# Reading a Helical Interface: A Minibinder on a Streptomyces WXG100 Protein

## The surface the binder covers

The target, a WXG100 family type VII secretion protein from Streptomyces, presents a long, mostly helical surface. At one end, Phe10, Phe13, Ile14 and Phe29 form a greasy, aromatic patch. In the middle lie Phe36, Met78 and Leu81. At the other end, Leu54, Tyr58, Tyr63 and Trp70 make a second greasy stretch. Polar and charged residues, among them Lys25, His32, His44, Asp46 and Glu80, are scattered between.

The binder is a 92-residue minibinder that lays three helices on this surface. All structures and binding outcomes here are computed predictions; none has been measured in a laboratory.

Target sequence: MELPDAVVSFLDFIGVHWPNVNEDKVREFAGHVRDFANNVQQSHQDATSSVEQLSEVYQGASYDALMAKWGQMSSSHMHELVTACHTVATALDAAAGSL

Starting design: MSNAFAKAFFKPFKRADKKGKNLSDDDIDEIIEDSDKLFKAYAVALVGIVAAFSDDDDDIEKAAKKQKKFQKRNKKAQKKMIKSFIEIKKES

A model of the two together, with the target as the first chain:
Amino acid sequence: MELPDAVVSFLDFIGVHWPNVNEDKVREFAGHVRDFANNVQQSHQDATSSVEQLSEVYQGASYDALMAKWGQMSSSHMHELVTACHTVATALDAAAGSL
Amino acid sequence: MSNAFAKAFFKPFKRADKKGKNLSDDDIDEIIEDSDKLFKAYAVALVGIVAAFSDDDDDIEKAAKKQKKFQKRNKKAQKKMIKSFIEIKKES
Repeated sequence: MELPDAVVSFLDFIGVHWPNVNEDKVREFAGHVRDFANNVQQSHQDATSSVEQLSEVYQGASYDALMAKWGQMSSSHMHELVTACHTVATALDAAAGSL
Repeated sequence: MSNAFAKAFFKPFKRADKKGKNLSDDDIDEIIEDSDKLFKAYAVALVGIVAAFSDDDDDIEKAAKKQKKFQKRNKKAQKKMIKSFIEIKKES
């Protein structure tokens, strides 16, 4: 399932388009999603900085391979999660604004 | 979706919704612990990288402390998200 499809499915699951949805509660939820995304993003940035600081001291084929694997893992998994969370939060705020 | 971290974001809401009126704080904690296994594995991998390439025990300790702080904040944030989600479902 692609990221846009997962977000659309999640919004339908929450029921933001249902009658009687409380727009203040939807905005509050969006805020909590952003807080989660910011925590994950901050942790990932800290981890990347720690790994990059090692490159200032250590070099070699084994280190380069590890850095490439770390970069692949971070760009394909953690970045996608953070993007998904921000997309969900933005969509929730937009939905709440139209209520 | 093949991204395990993205699944870890979405799955708790489905599990909480299935429990419905019977959802307890202990149920929420269990849901979060299952979801948090991937973030713990990420933390172990990071500390392992630092330990493998750093001669300085302070670097290893700093990395471990940062990841421990993240785990605490991550669990709190997930709990707030799940509780807020439940409030939307109750009012819908």

Each trial modifies the incumbent, meaning the best design so far. At first, that is the starting design.

## Asn3, the end of helix 2 and the face of helix 3

Trial 1. What is predicted to happen to binding if the incumbent takes N3S + F53Y + M81W? Asn3, in the loop before helix 1, hydrogen-bonds to target His77 and Glu80. Phe53, near the end of helix 2, packs on target Leu54, Tyr58, Tyr63 and Leu66. Met81, on helix 3, packs on target Phe29, His32, Val33 and Phe36.

Result: Binding is predicted to get much weaker, and the incumbent stays. The model cannot place this variant reliably, so there are no new contacts to read. Tyrosine adds a polar group at a greasy site and tryptophan is bulkier than methionine; either may contribute, but the trial cannot separate them.

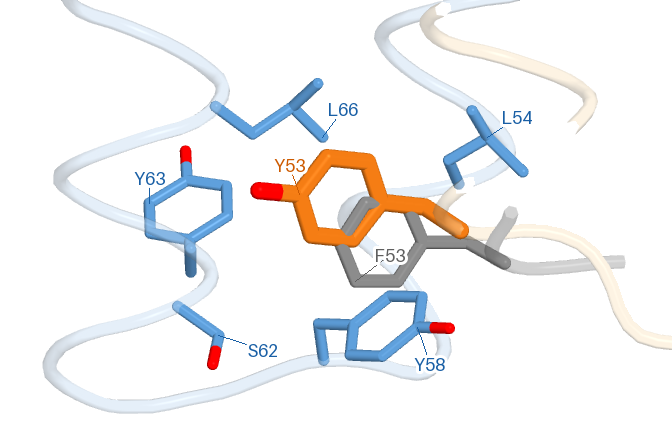
Close-up of F53Y, with the old side chain gray, the new one orange and the target's Leu54, Tyr58, Ser62, Tyr63 and Leu66 blue. Dashes in these pictures mark polar contacts in a single prediction; a bond that most other predictions lack is treated as absent in the text.

Trial 2. How should Y42Q + K66R + Q67M be ranked against the incumbent in predicted binding? Tyr42, on helix 2, hydrogen-bonds to target His44 and packs on Trp70, Met73 and Met78. On helix 3, Lys66 only grazes target Asp46, while Gln67 hydrogen-bonds to target Ser43.

Result: Level with the incumbent, by prediction, so the incumbent stays. Gln42 keeps only Trp70, but Arg66 now hydrogen-bonds to target Ser50 and Met67 packs on target Ala47. Perhaps these gains offset the loss at 42.

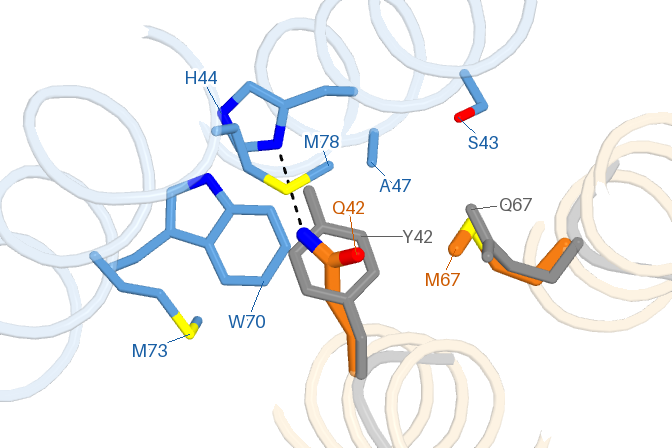
Close-up of Y42Q and Q67M beside the target's Ser43, His44, Ala47, Trp70, Met73 and Met78.

Trial 3. Is K66Y + R73P + S84N predicted to be affinity-enhancing, affinity-reducing or neutral? All three sites are on helix 3. Lys66 and Arg73 make only marginal contact with target Asp46 and Asn39. Ser84 packs on target Phe29 and hydrogen-bonds to its backbone.

Result: Affinity-reducing, and strongly so, in the prediction; the incumbent is kept. No dependable placement emerges for the altered residues. Proline tends to disrupt helices, which makes R73P a plausible culprit, though the other two substitutions are not cleared.

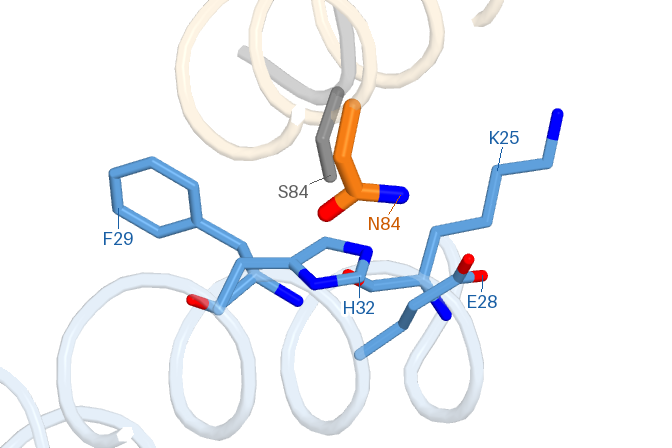
Close-up of S84N beside the target's Lys25, Glu28, Phe29 and His32.

Trial 4. Does F39T + K80S + S84L leave the binder binding the target better or worse than the incumbent, as modelled? Phe39, on helix 2, packs on target Phe36, Met78 and Leu81. Lys80 packs on target His32, and Ser84 makes its contacts with Phe29.

Result: Much worse, according to the prediction, and the incumbent does not change. Thr39 holds no lasting contact with the target. Ser80 still meets His32, while Leu84 packs on target Lys25, Glu28 and Phe29 but gives up the hydrogen bond. Losing a large aromatic side chain at 39 probably matters, though it is not isolated here.

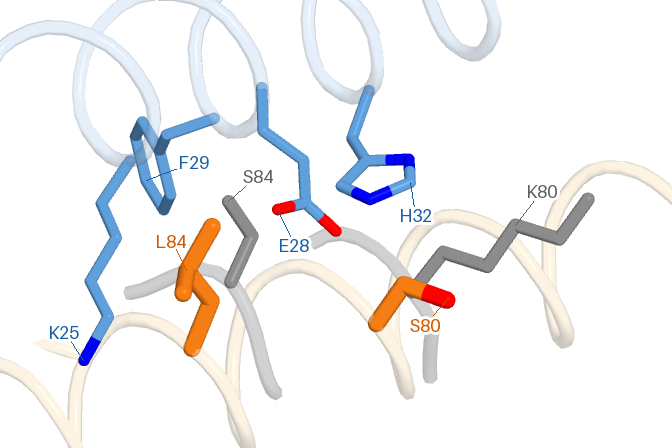
Close-up of S84L and K80S beside the target's Lys25, Glu28, Phe29 and His32.

## Helix 2 near target Leu54, and the tail of helix 3

Trial 5. What does the model expect of binding with A45M + F53I + A77S? Ala45, on helix 2, has no lasting target contact. Phe53 packs on target Leu54, Tyr58, Tyr63 and Leu66, and its backbone hydrogen-bonds to Tyr58. Ala77, on helix 3, packs on target Phe36.

Result: It is predicted to improve, and this variant becomes the incumbent. Met45 now packs on target Met73. Ile53 keeps Leu54, Tyr58 and Tyr63 but loses Leu66 and the backbone hydrogen bond, and Ser77 stays on Phe36. The added greasy contact from Met45 may help, but the three substitutions arrive together.

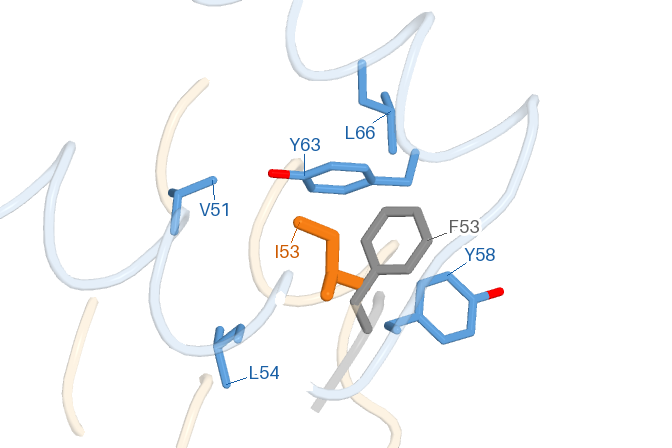
Close-up of F53I beside the target's Val51, Leu54, Tyr58, Tyr63 and Leu66.

Trial 6. Where does Q78G + S84A + S92Q rank against the new incumbent in predicted binding? Gln78 packs on target Phe36. Ser84 packs on target Phe29 and His32 and hydrogen-bonds to the backbone of Phe29. Ser92, at the chain's end, has no steady partner.

Result: Far below it, as predicted; the incumbent stands. Gly78 merely brushes Phe36, and Ala84 keeps its packing without the hydrogen bond. Gln92 gains target His17 and Val21, which evidently does not compensate. Glycine has no side chain to pack and also loosens helices, a likely part of the loss.

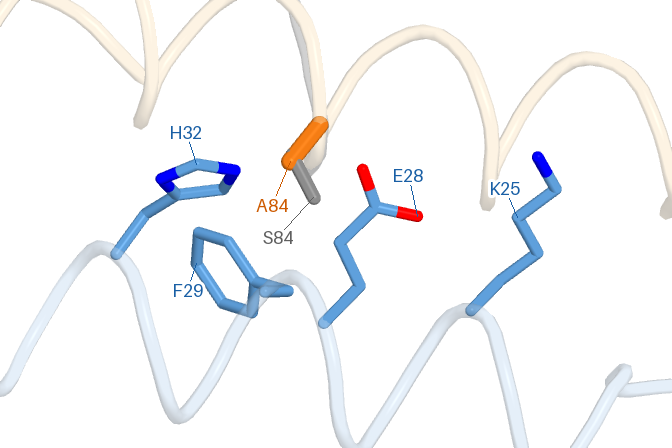
Close-up of S84A beside the target's Lys25, Glu28, Phe29 and His32.

## Phe10 of helix 1 and its companions

Trial 7. Classify F10I + R73K + N74I by its predicted effect on affinity. The binder's Phe10 packs on target Ala6, Val7, Phe10, Ala84 and Val88. Arg73 packs on target Asn39, and Asn74 lightly touches target Phe36 and Val40.

Result: Neutral, by prediction, and the incumbent is retained. Ile10 has only a faint contact with Ala6. Lys73 stays on Asn39 and adds a backbone hydrogen bond, while Ile74 packs on Phe36, Asn39 and Val40. Greasy contact gained at 74 may balance what is lost at 10.

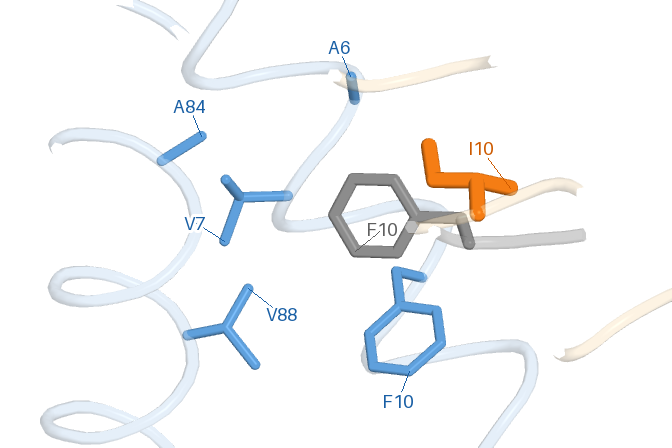
Close-up of F10I beside the target's Ala6, Val7, Phe10, Ala84 and Val88.

Trial 8. Is F10L + L46S + I88V predicted to bind the target better or worse than the incumbent? The binder's Phe10 makes the contacts just described. Leu46, on helix 2, packs on target Ala47 and Trp70. Ile88, on helix 3, packs on target Val21, Lys25, Val26 and Phe29, and its backbone bonds to that of Asn22.

Result: Worse, in the prediction, so the incumbent remains. Leu10 reaches only target Phe10. Ser46 still meets Ala47 and Trp70, and Val88 loses Val21 and the backbone bond. All three new side chains are smaller, so less greasy surface is probably covered.

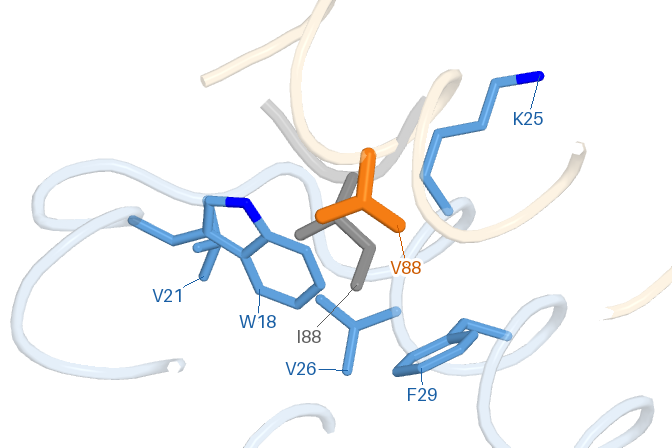
Close-up of I88V beside the target's Trp18, Val21, Lys25, Val26 and Phe29.

Trial 9. What is the predicted effect on binding of Y42E + Q67M + N74I? Tyr42 hydrogen-bonds to target His44 and packs on it, Trp70 and Met78. Gln67 is only marginally in touch with target Ser43 and Ala47, as is Asn74 with Phe36 and Val40.

Result: Binding is predicted to improve, and this variant becomes the incumbent. Glu42 keeps the hydrogen bond to His44 and packs on Trp70, Met73 and Met78. Met67 packs on Ala47, and Ile74 on Phe36, Asn39 and Val40. Greasy side chains at 67 and 74 probably suit their greasy neighbors, but no single substitution can claim the gain.

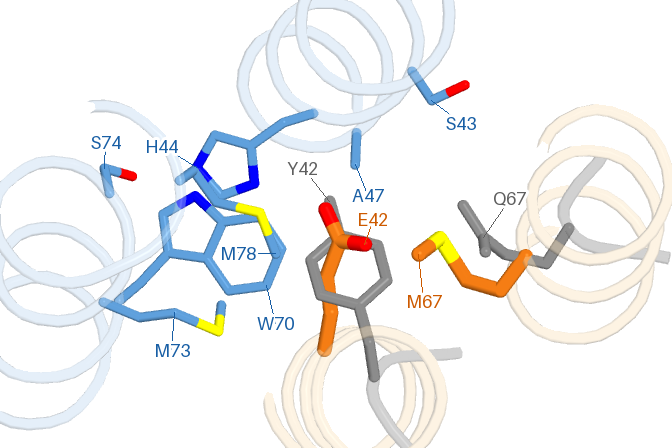
Close-up of Y42E and Q67M beside the target's Ser43, His44, Ala47, Trp70, Met73, Ser74 and Met78.

## The aromatic side of helix 1 and the cores of helices 2 and 3

Trial 10. How does F5I + L46S + D59N rank against the incumbent in modelled binding? Phe5, on helix 1, packs on target Ala6, Val7, Phe10, Leu81, Ala84, Cys85 and Val88. Leu46 packs on target Ala47, Val51 and Trp70, and Asp59, on helix 3, on target Leu54.

Result: Far below, the prediction says, and the incumbent holds. Ile5 keeps Leu81 and Ala84, adds Glu80 and loses the rest. Ser46 retains only Ala47, and Asn59 has no stable contact. Smaller or more polar side chains likely cover the greasy surface less well.

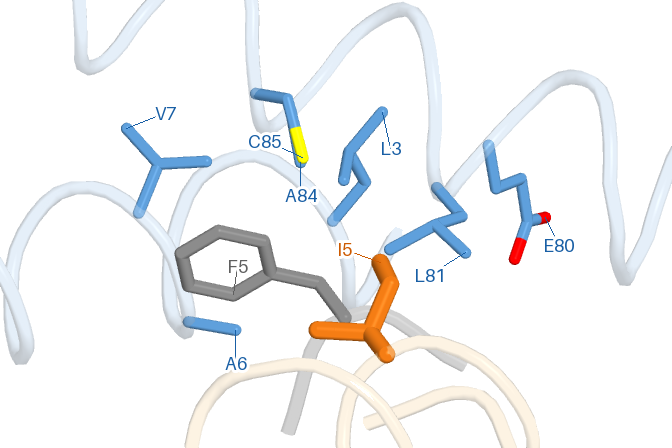
Close-up of F5I beside the target's Leu3, Ala6, Val7, Glu80, Leu81, Ala84 and Cys85.

Trial 11. Is F10I + K14E + F85Y predicted to enhance affinity, reduce it or leave it alone? The binder's Phe10 now packs on target Ser9, Phe10 and Phe13, and Lys14 on Phe13. Phe85, on helix 3, packs on target Phe13, Ile14, His17 and Trp18, with a backbone hydrogen bond to Trp18.

Result: Affinity-reducing, as predicted; the incumbent stays. Ile10 holds only target Phe10, and Glu14 nothing lasting. Tyr85 packs on Phe13, Trp18 and Phe29, without the backbone hydrogen bond. Tyrosine's polar hydroxyl may sit poorly here, but its share of the loss is unknown.

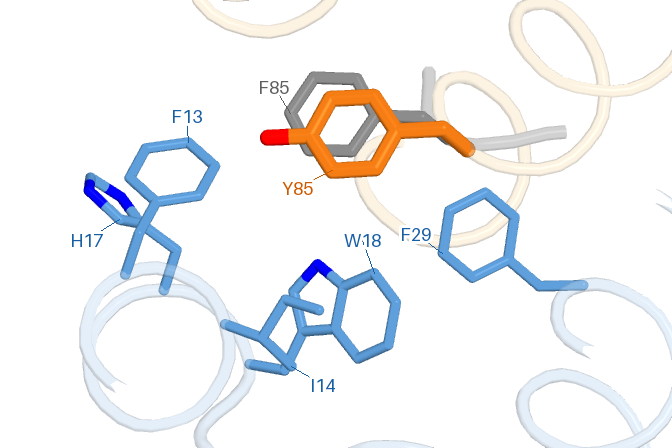
Close-up of F85Y beside the target's Phe13, Ile14, His17, Trp18 and Phe29.

Trial 12. Does I49V + Q78I + S84N give better or worse predicted binding than the incumbent? Ile49, on helix 2, packs on target Val51, Leu66, Met67 and Trp70. Gln78 packs on target Phe36, and Ser84 now only skims Phe29 and His32.

Result: Much worse, by prediction, with the incumbent unchanged. Val49, a smaller side chain, keeps only Val51. Ile78 stays on Phe36, and Asn84 actually gains packing on Glu28, Phe29 and His32 plus a hydrogen bond to the backbone of Phe29. The contacts do not fully explain so large a drop.

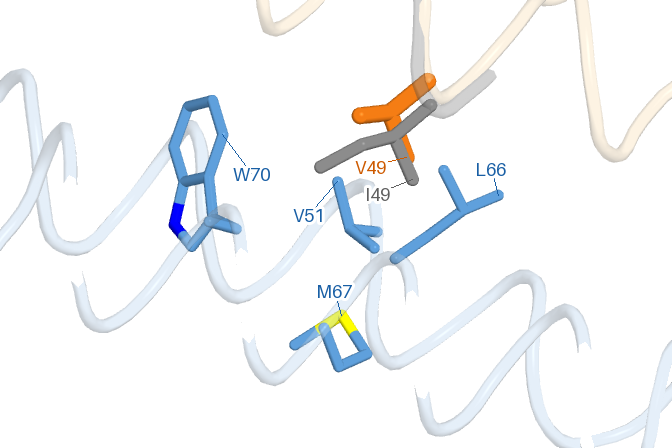
Close-up of I49V beside the target's Val51, Leu66, Met67 and Trp70.

## Position 42 and the face of helix 2

Trial 13. What happens to predicted binding with E42P + S84E + S92N? Glu42 hydrogen-bonds to target His44 and packs on Trp70, Met73 and Met78. Ser84 lightly touches target Phe29 and His32, and Ser92 packs on target Trp18, Asn20 and Val21.

Result: It is predicted to weaken greatly, so the incumbent stays. The model settles on no trustworthy arrangement. Proline within helix 2 is a likely cause, since it disfavors a helix and cannot replace glutamate's hydrogen bond.

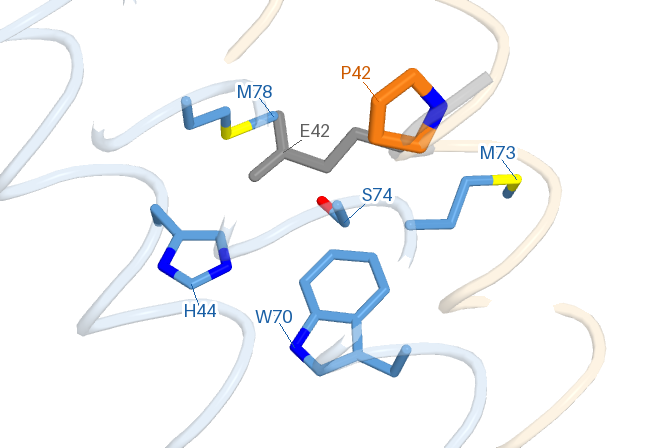
Close-up of E42P beside the target's His44, Trp70, Met73, Ser74 and Met78.

Trial 14. Where should E42L + D59E + K80R be placed relative to the incumbent in predicted binding? Glu42 has the contacts just given, Asp59 packs on target Leu54, and Lys80 packs on target His32.

Result: Far below, according to the model; the incumbent is kept. Leu42 retains only Trp70, Glu59 scarcely reaches Leu54, and Arg80 remains on His32. Leucine's side chain cannot hydrogen-bond to His44, which probably costs something.

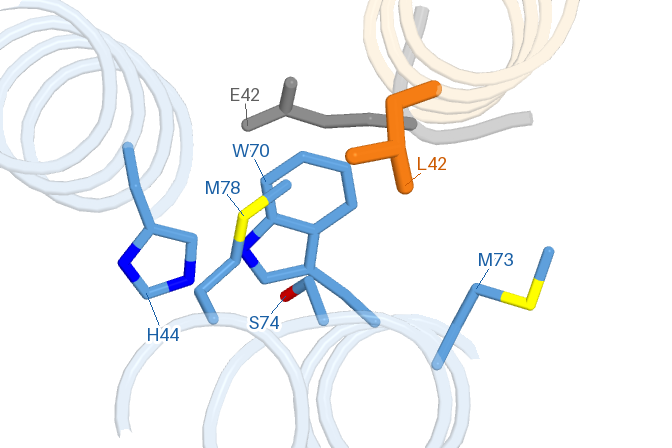
Close-up of E42L beside the target's His44, Trp70, Met73, Ser74 and Met78.

Trial 15. Classify F10I + L46A + R73K by predicted effect on affinity. The binder's Phe10 packs on target Ser9, Phe10 and Phe13; Leu46 on Ala47, Val51 and Trp70; Arg73 on Asn39.

Result: Affinity-reducing, in the prediction, and the incumbent stands. Ile10 keeps only target Phe10, and Ala46 only Ala47. Lys73 holds Asn39 and adds a backbone hydrogen bond. The shrunken side chains at 10 and 46 are the likelier source of the loss.

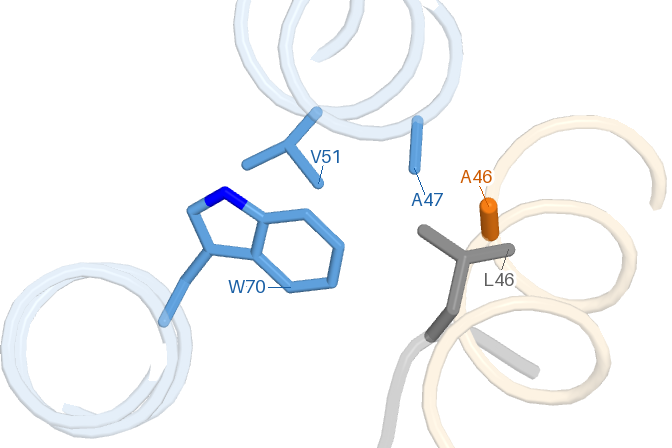
Close-up of L46A beside the target's Ala47, Val51 and Trp70.

## Helices 1 and 3 around target Phe13

Trial 16. Does S2H + F13L + F39L leave predicted binding better or worse than the incumbent's? Ser2 has no steady contact. The binder's Phe13 packs on target Phe10, Phe13 and Phe29, and Phe39 on target Phe36, Val40, Met78 and Leu81.

Result: Much worse, as modelled, and the incumbent stays. The binder shifts on the target. Leu13 keeps only Phe10, while His2 and Leu39 hold nothing steady. Leucine is greasy but not aromatic, and apparently fills these sites less well.

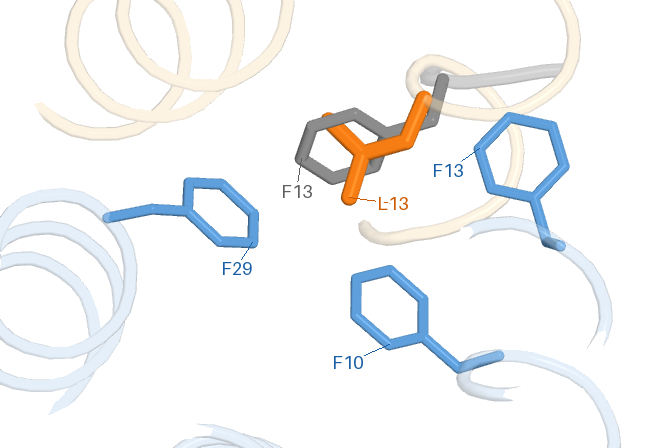
Close-up of F13L beside the target's Phe10, Phe13 and Phe29.

Trial 17. What is predicted for binding with N3H + K66I + F85R? Asn3 now lacks a steady contact, and Lys66 forms a salt bridge with target Asp46. Phe85 packs on target Phe13, Ile14, His17 and Trp18, with its backbone hydrogen bond to Trp18.

Result: Binding is predicted to become much weaker; the incumbent remains. The binder shifts again. His3 just reaches Glu80, Ile66 trades the salt bridge for packing on Ala47, and Arg85 keeps only Phe29. A charged arginine is probably a poor replacement in this largely greasy spot.

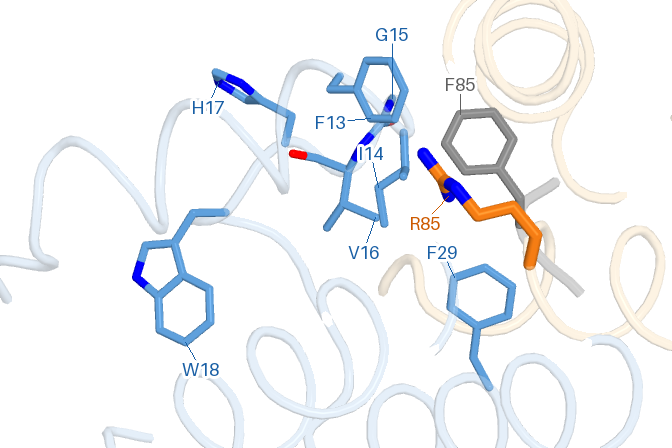
Close-up of F85R beside the target's Phe13, Ile14, Gly15, Val16, His17, Trp18 and Phe29.

## The best design

The overall best is the variant from trial 9, predicted to bind far better than the starting design. It carries A45M + F53I + A77S from trial 5 and Y42E + Q67M + N74I from trial 9.

Final design: MSNAFAKAFFKPFKRADKKGKNLSDDDIDEIIEDSDKLFKAEAVMLVGIVAAISDDDDDIEKAAKKMKKFQKRIKKSQKKMIKSFIEIKKES

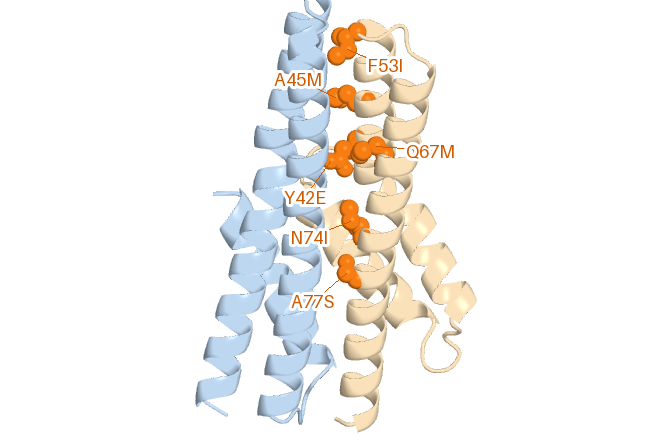
The whole final complex, target pale blue and binder pale orange, with the side chains that differ from the start as orange spheres.

## What this target wants from a binder

The predictions favor large greasy side chains along most of the interface. On helix 1, they favor phenylalanine at 5, 10 and 13. Shrinking position 10 accompanies a loss in three trials out of four; the exception also carries N74I. On helix 2, they favor phenylalanine at 39 and leucine at 46, where every replacement tried belongs to a losing variant. Isoleucine at 49 and 53 fits the same picture. On helix 3, phenylalanine at 85 looks preferable to tyrosine or arginine.

Methionine at 45 and 67 and isoleucine at 74 appear in the improved designs and add greasy contacts, although none is tested alone.

Polar groups seem useful where they have a partner. Position 42 favors glutamate, which hydrogen-bonds to target His44; leucine and proline there come with large predicted losses. Lysine at 66 can pair with target Asp46. Serine at 84 is best left alone: asparagine, leucine, alanine and glutamate all occur in much weaker variants, though always with other substitutions.

What to avoid, on these predictions, is proline within a helix, glycine at 78, and small or charged replacements for the buried aromatics. Because every trial changes three positions at once, these are leanings to test one substitution at a time, not settled rules.